Client: I want to understand which part of this target the binder covers, and which changes to the binder strengthen its hold there. The target is an MmcQ/YjbR family DNA-binding protein from Brevundimonas, and the binder is a helical minibinder. These are the starting sequences.
Target: MTKDEVDALIMALPGAEHSTAYGQPCWRIAGKFLTRLRAEDDSLALDVGSIERRDMLVEVDPEVFHITDHYRPYAYALIRIERVDPDWLKAELASRWRKVALAKLRKAHPEMAEAG
Starting binder: QASAAAVEELEDAVLVFLLRLKRQPPGDVEKLKEALEKFAGFFARRLVEGLGMSPEDAERIKSRFLRLAEKFYGIEDRDELREFVREFFEEVLQ

Folding the sequences together gives this model.
Amino acid sequence: MTKDEVDALIMALPGAEHSTAYGQPCWRIAGKFLTRLRAEDDSLALDVGSIERRDMLVEVDPEVFHITDHYRPYAYALIRIERVDPDWLKAELASRWRKVALAKLRKAHPEMAEAG
Amino acid sequence: QASAAAVEELEDAVLVFLLRLKRQPPGDVEKLKEALEKFAGFFARRLVEGLGMSPEDAERIKSRFLRLAEKFYGIEDRDELREFVREFFEEVLQ
Repeated sequence: MTKDEVDALIMALPGAEHSTAYGQPCWRIAGKFLTRLRAEDDSLALDVGSIERRDMLVEVDPEVFHITDHYRPYAYALIRIERVDPDWLKAELASRWRKVALAKLRKAHPEMAEAG
Repeated sequence: QASAAAVEELEDAVLVFLLRLKRQPPGDVEKLKEALEKFAGFFARRLVEGLGMSPEDAERIKSRFLRLAEKFYGIEDRDELREFVREFFEEVLQ
């Protein structure tokens, strides 16, 4: 995926906005941090739910999923946008949205809140 | 019900692996065999650790996955692939 394709995919999420975190560009969901694109390797830093799941993704597909030592204690995977399957990423972003979005936003978008 | 999240993670792992194979098909049969064996070892370990299966049951399911591997490869449509993976897990995890 290109950077523009990734941006379009994220910006389709309800409440998505361009923002900053620690002086770097990121995406937020109604003010809550969602993800950012790393300039170093064009990887999304995305919370994938658990360290166990992060380790699984890295083991199964290391060309797409990786970490650095900085991320080791966190449930973040680094996702190379050039290699990731777009449908997989769309589903993963929707899953993260369901965890980041506050209850009012989730109630306003029941199809998104219940998509599995 | 406690294993529902673990089942979903294993379904996702199989899907991610199959998407990897389709993105970069192995150049020859030996590379395909190596990729399948490596994933099969990971898969069996996760069945034991994630679902609490006996090693014997995990090996049975791993062997069934390997026998179906060429059918997974033949599915071009992503939605059909996701459905096939879900049906596989429904069948083997009764």

Consultant: The covered surface is made of helical stretches and the loops beside them. One stretch runs from the target's E52 to V60, continuing into a loop from D61 to F65. Next to it lie D85, D87 and W88. Greasy spots (M56, V60, W88) sit among many acids, with R53 as a basic exception. The binder's helix 1 lies across the middle: D12 pairs with R53, V16 and L19 rest against W88, and R23 reaches D61 and E63. Helix 2 adds F39, F42 and R45, and helix 4 touches the edge. The structures and the binding effects are all computed estimates, which only experiments could confirm.

Client: The first step joins two mutations, R23L and R46V. In the starting design, R23 on helix 1 forms salt bridges with the target's D61 and E63, while R46 on helix 2 only grazes M56. How does the pair look for binding?

Consultant: Poor: binding is predicted to deteriorate sharply, so the starting design remains the working design. The modelled complex is too uncertain to read new contacts. Leucine cannot pair with acids, which probably matters at 23, but the two mutations can't be separated here.

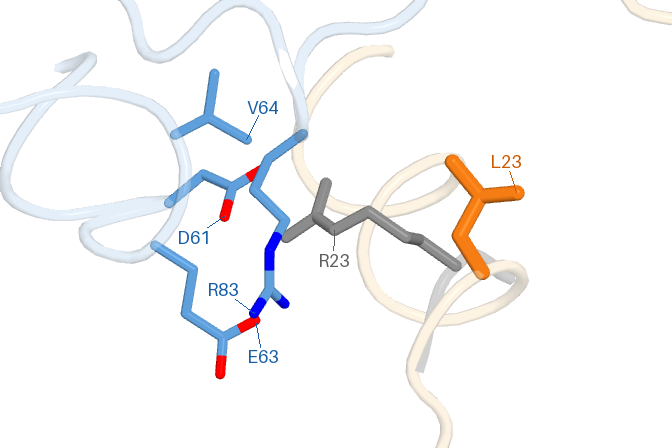
R23L, with the old side chain in gray, the new one in orange and the target's D61, E63, V64 and R83 in blue. The close-ups each come from a single predicted structure, whose polar contacts are dashed; some don't hold up in repeat predictions, and the text doesn't count them.

Client: Next is D12Y, also on helix 1. D12 has a salt bridge with the target's R53 and a hydrogen bond to W88. Is binding to the target enhanced by the tyrosine?

Consultant: No, the prediction is diminished binding, and D12 stays. Again the model gives no dependable placement for the new side chain. A likely reason is that tyrosine lacks the negative charge that D12 offers R53.

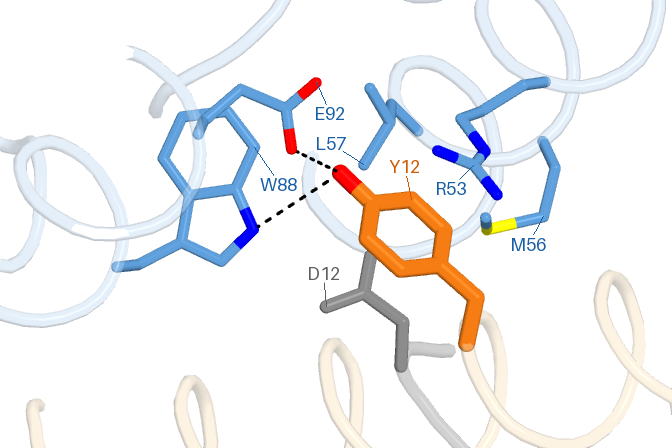
D12Y beside the target's R53, M56, L57, W88 and E92.

Client: R78S moves to helix 4, at the edge of the interface, where R78 forms a salt bridge with the target's D85. In which direction does this mutation push binding?

Consultant: Upward, by prediction, and S78 joins the working design. The serine makes a hydrogen bond to D85 and rests against D87. It keeps a polar link to this acidic edge, but the contacts don't explain why giving up a charge pair should help.

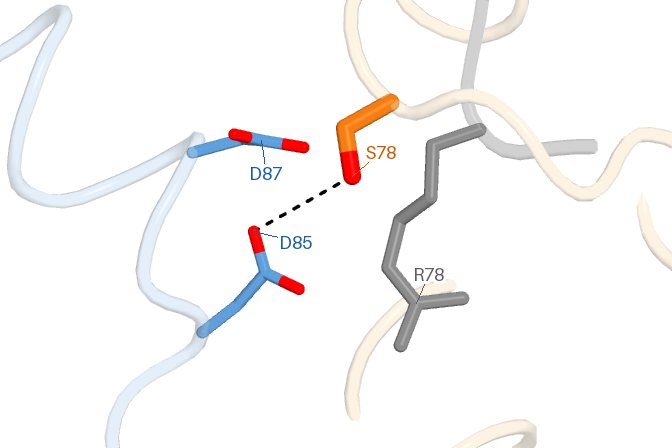
R78S near the target's D85 and D87.

Client: Then A13P, in the middle of helix 1, where A13 sits against the target's M56. Summarise its binding consequence.

Consultant: Reduced binding, according to the prediction, so A13 is kept. P13 still meets M56, but its neighbours shift: D12 loses its hydrogen bond to W88, and V16 leaves W88 for L57. Proline is a poor fit inside a helix, so a disturbed helix 1 is the probable cause.

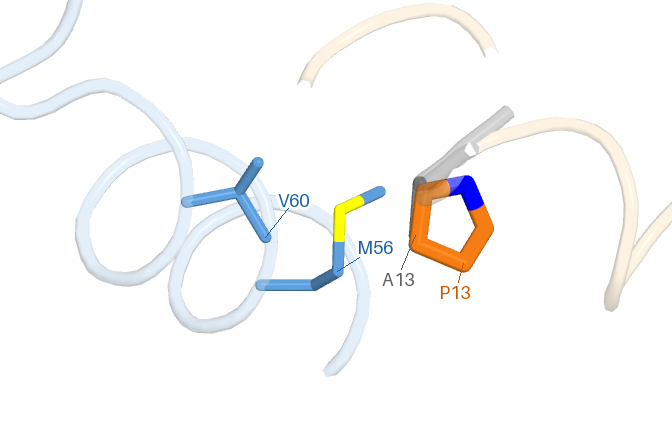
A13P against the target's M56 and V60.

Client: L15I is a subtler mutation on helix 1. L15 just reaches the target's W88. Does isoleucine improve the affinity of this binder?

Consultant: No, the predicted affinity is steady, and L15 stays in the working design. I15 has no lasting contact with the target, and S78 loses its hydrogen bond to D85. The two side chains are equally greasy and similar in size, and L15 had little contact to lose.

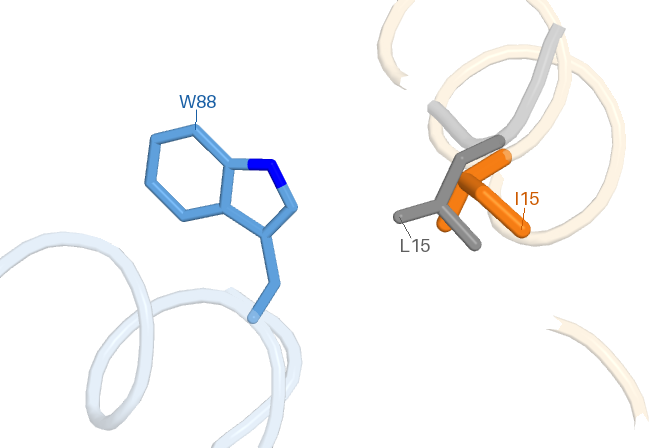
L15I, with the target's W88.

Client: Position 23 comes up again, this time alone, as R23Y. The working design still has R23 bridging to the target's D61 and E63. How does tyrosine look for binding?

Consultant: Poor, with a large predicted loss, so R23 remains. No trustworthy contacts can be read for Y23. Because this is a single mutation, the loss belongs to position 23 itself. The likely reason is the missing positive charge between two acids; tyrosine's ring and hydroxyl don't replace it.

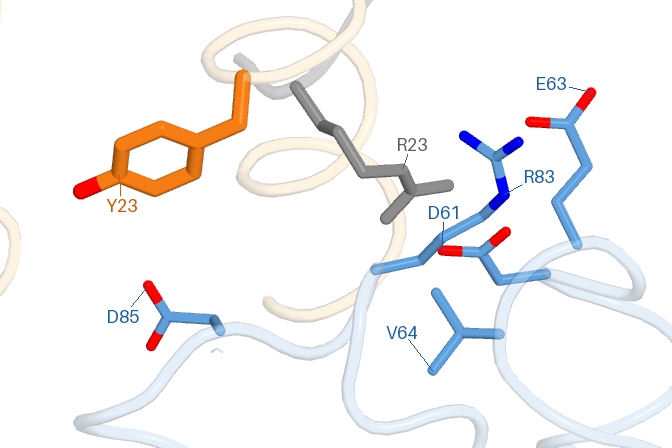
R23Y among the target's D61, E63, V64, R83 and D85.

Client: G50Q is on helix 2, where G50 has no lasting contact with the target. Is binding enhanced by the glutamine variant?

Consultant: Yes, enhanced by prediction, and Q50 is carried forward. Q50 makes only light contact with E52 and M56, and on helix 1 E9 now lies against R53. Glycine loosens helices and glutamine suits them better, so a steadier helix 2 may contribute more than the slight new contact.

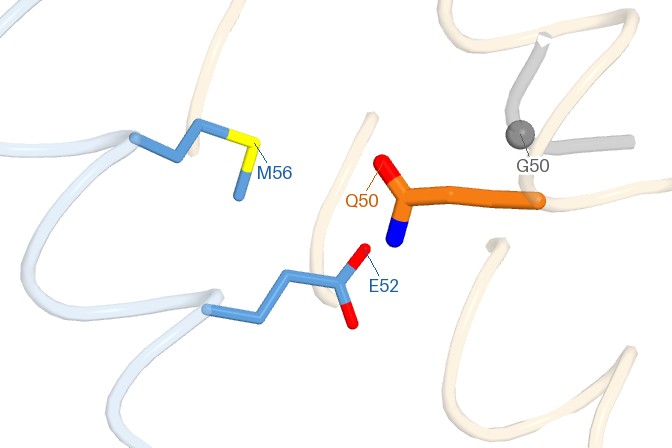
G50Q near the target's E52 and M56.

Client: R20K follows, on helix 1. R20 hydrogen-bonds to the backbone of the target's V60 and lies along D61. In which direction does lysine push binding?

Consultant: Nowhere; the prediction stays put, and R20 is retained. K20 keeps both the backbone hydrogen bond and the contact with D61, though V16 moves off D61. Both side chains are long and positively charged, which probably explains the even result.

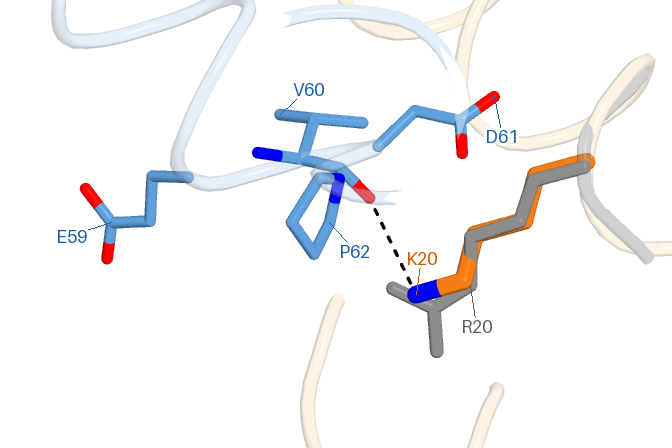
R20K beside the target's E59, V60, D61 and P62.

Client: The next step pairs E9D on helix 1 with F42I on helix 2. E9 rests against the target's R53, and F42 lies against M56, E59 and V60. Summarise the binding consequence of the two together.

Consultant: Enhanced binding, as predicted, and both mutations enter the working design. D9 stays against R53 and now forms a salt bridge with it. I42 touches only E59, while R45 still pairs with E59. The new charge pair is a plausible source of the gain, but the step doesn't show how much each mutation contributes.

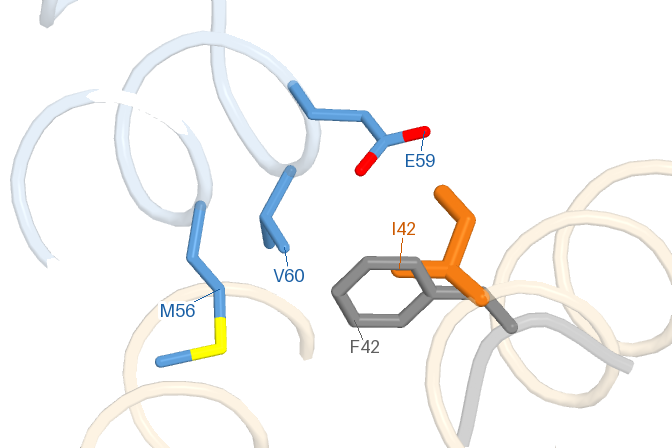
F42I, with the target's M56, E59 and V60.

Client: Now D9K comes with R45S. In the working design, D9 pairs with the target's R53, and R45 on helix 2 pairs with E59. Does this combination improve the affinity?

Consultant: No, predicted affinity drops a long way, and both residues stay as they were. K9 turns to a salt bridge with E52, S45 has no lasting contact, and L10 moves off M56. Lysine puts a positive charge near R53, and serine cannot pair with E59; either change, or both, could account for the loss.

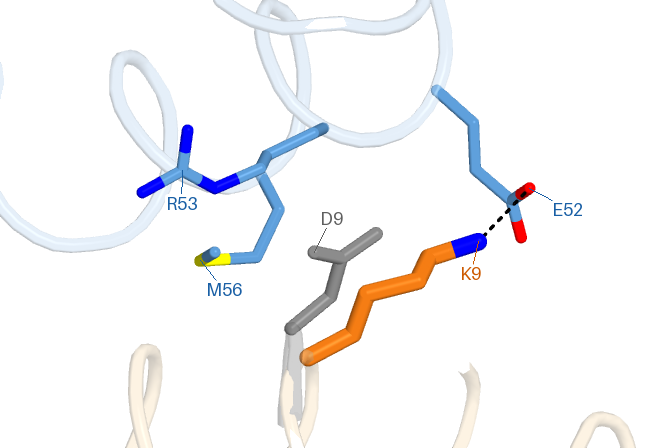
D9K near the target's E52, R53 and M56.

Client: Another pair: F17Q on helix 1 and R45N on helix 2. F17 only brushes the target's V60, and R45 holds its salt bridge with E59. How do they look for binding?

Consultant: Poor, with a large predicted deterioration, so neither is adopted. The modelled interface is too unsettled to list new contacts. The step swaps a greasy ring for a polar chain and a charged residue for a neutral one. Both could hurt, and nothing here tells them apart.

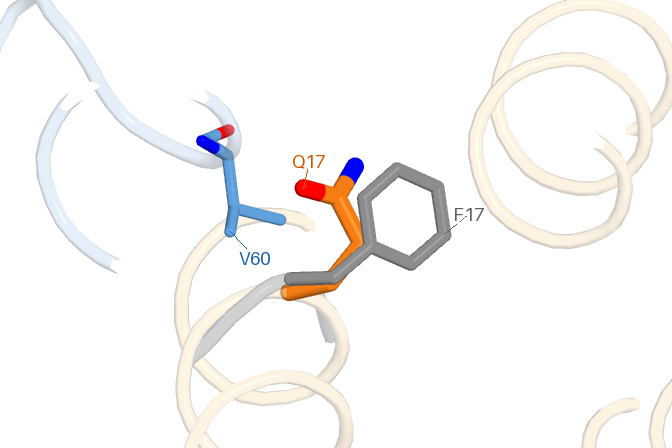
F17Q near the target's V60.

Client: A13Y and R46E come together next. A13 sits against the target's M56; R46, on helix 2, also touches M56 and has a salt bridge with E59. Is binding enhanced?

Consultant: No, it is predicted to be much diminished, and the working design is unchanged. Y13 spreads over R53, M56 and L57, but D9 moves off the side of R53, L10 leaves M56 and L19 leaves W88. E46 still meets M56 without the salt bridge. Tyrosine may be too bulky for this spot, and glutamate brings a negative charge towards E59; the blame can't be divided.

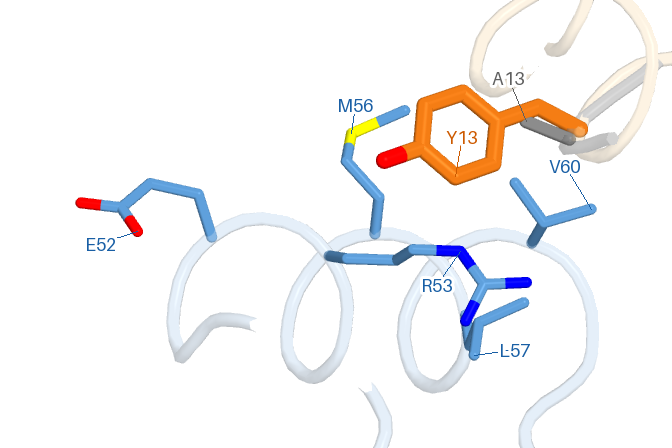
A13Y among the target's E52, R53, M56, L57 and V60.

Client: I42V trims the helix 2 side chain that lies against the target's E59. In which direction does it push binding?

Consultant: Downward, by prediction, so I42 stays. V42 still rests against E59, so the listed contacts barely change. Valine is slightly smaller and may fill the space less well. Size alone isn't the rule, though, since the larger phenylalanine was replaced in a step that gained.

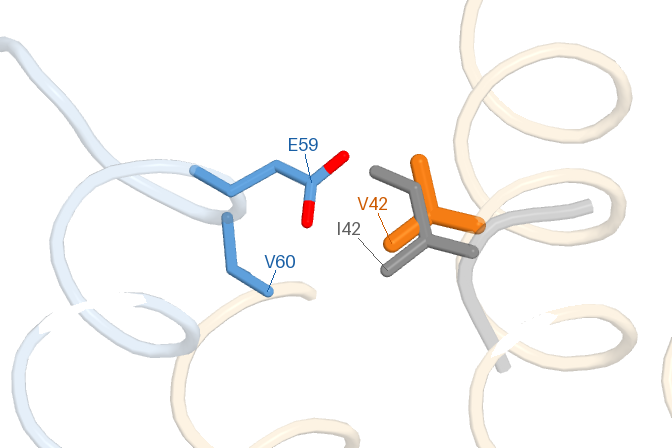
I42V beside the target's E59 and V60.

Client: Q24M is in the loop after helix 1, where Q24 has a hydrogen bond to the target's E63. Summarise the effect on binding.

Consultant: Unaltered binding, on the prediction, and Q24 is kept. M24 has no lasting contact with the target. Elsewhere, F17 settles against V60 and S78 against D87, while D12 moves off the face of W88. The lost hydrogen bond was probably worth little, perhaps because E63 still has R23 as a charged partner.

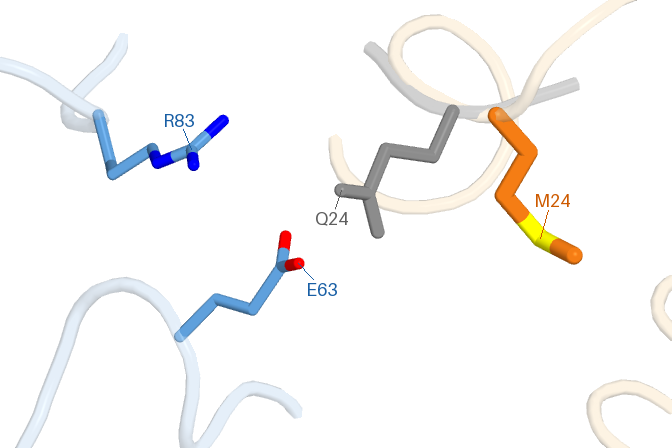
Q24M near the target's E63 and R83.

Client: L15I returns, now in the updated working design, where L15 still only skims the target's W88. Does it improve the affinity this time?

Consultant: No, predicted affinity is steady once more, and L15 remains. I15 has no lasting contact, and S78 rests against D87 instead of hydrogen-bonding to it. As before, the likely reason is that two similar greasy side chains are being exchanged at a spot with little contact.

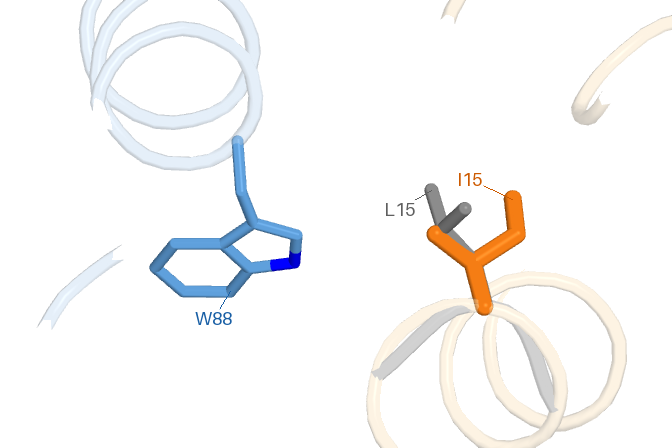
L15I in the updated design, with the target's W88.

Client: D9L tests helix 1 at position 9 alone. D9 lies against the target's R53 and forms a salt bridge with it. How does leucine look for binding?

Consultant: Poor; the prediction is weaker binding, so D9 stays. L9 covers E52, R53 and M56, and V16 gains L57, but D12 loses its hydrogen bond to W88. Greasy contact apparently doesn't make up for the lost negative charge facing R53.

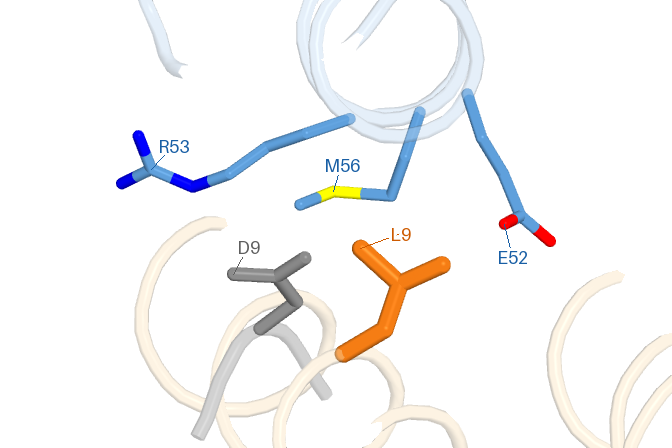
D9L against the target's E52, R53 and M56.

Client: D9E is joined by R23W, both on helix 1. D9 has its salt bridge with the target's R53, and R23 has its own with D61 and E63. Is binding enhanced by this pair?

Consultant: No, it is predicted to be greatly diminished, and both residues are kept. The model offers no reliable contacts for either newcomer. Glutamate keeps the negative charge at 9, so suspicion falls on tryptophan, which has no positive charge for the two acids. The pair alone can't prove that.

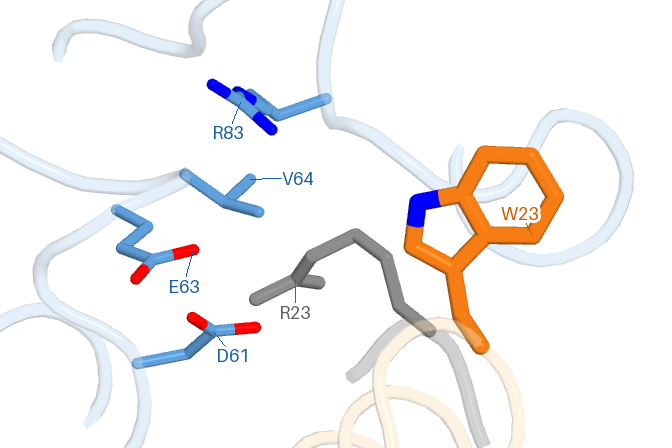
R23W among the target's D61, E63, V64 and R83.

Client: L68V and K71R are both on helix 3, where neither L68 nor K71 has a lasting contact with the target. In which direction do they push binding?

Consultant: Upward, by prediction, and both are carried forward. V68 and R71 don't touch the target either, so the contacts leave the gain unexplained. Nor can it be assigned to one of them.

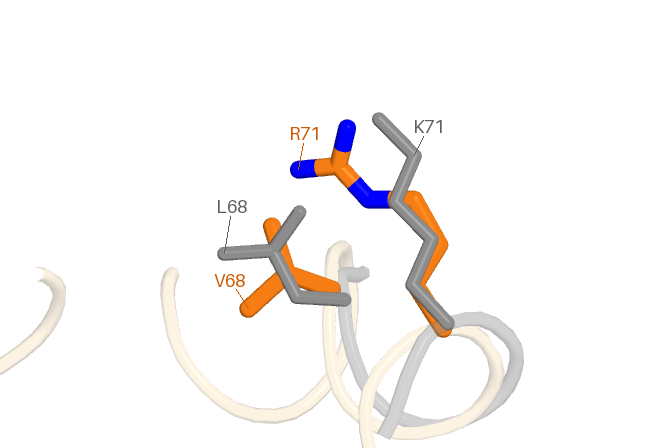
L68V and K71R on helix 3, with no target residue close enough to be drawn.

Client: Which design is the best overall, then?

Consultant: The one that now carries E9D, F42I, G50Q, L68V, K71R and R78S. Its binding is predicted to be far stronger than the starting design's, with a confidently modelled interface.
Final binder: QASAAAVEDLEDAVLVFLLRLKRQPPGDVEKLKEALEKFAGIFARRLVEQLGMSPEDAERIKSRFLRVAERFYGIEDSDELREFVREFFEEVLQ

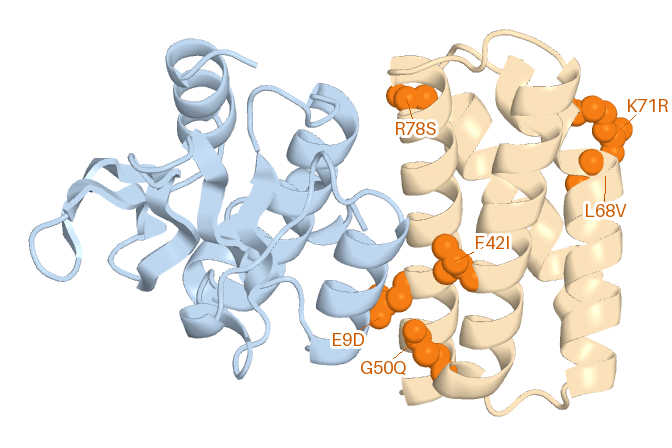
The whole final complex, with the target in pale blue, the binder in pale orange and the side chains that differ from the start as orange spheres.

Client: What does this target want from a binder?

Consultant: The predictions favor charges matched to its surface around a close-fitting greasy centre. Position 23 needs arginine's positive charge for D61 and E63: every replacement tried there came with a large loss, including tyrosine on its own. Position 20 accepts arginine or lysine. Near R53, positions 9 and 12 favor a negative charge, since leucine at 9 and tyrosine at 12 each cost binding.

In the centre, position 13 favors small alanine against M56. Proline is worse there, and tyrosine fared badly, though alongside R46E. V16 and L19 meet W88, but no replacements were tried. At 42, isoleucine is favored over valine; its advantage over phenylalanine is less certain because E9D came with it. Basic residues at 45 and 46 suit E59, and a greasy residue at 17 looks sensible, but those losses all came from paired mutations.

At the edge, serine is favored over arginine at 78, while positions 15 and 24 tolerate change. Away from the main contacts, glutamine is favored over glycine at 50, and the helix 3 pair helps for reasons the contacts don't show. The things to avoid are losing the positive charge at 23, losing the negative charge facing R53, and putting proline into the middle of helix 1.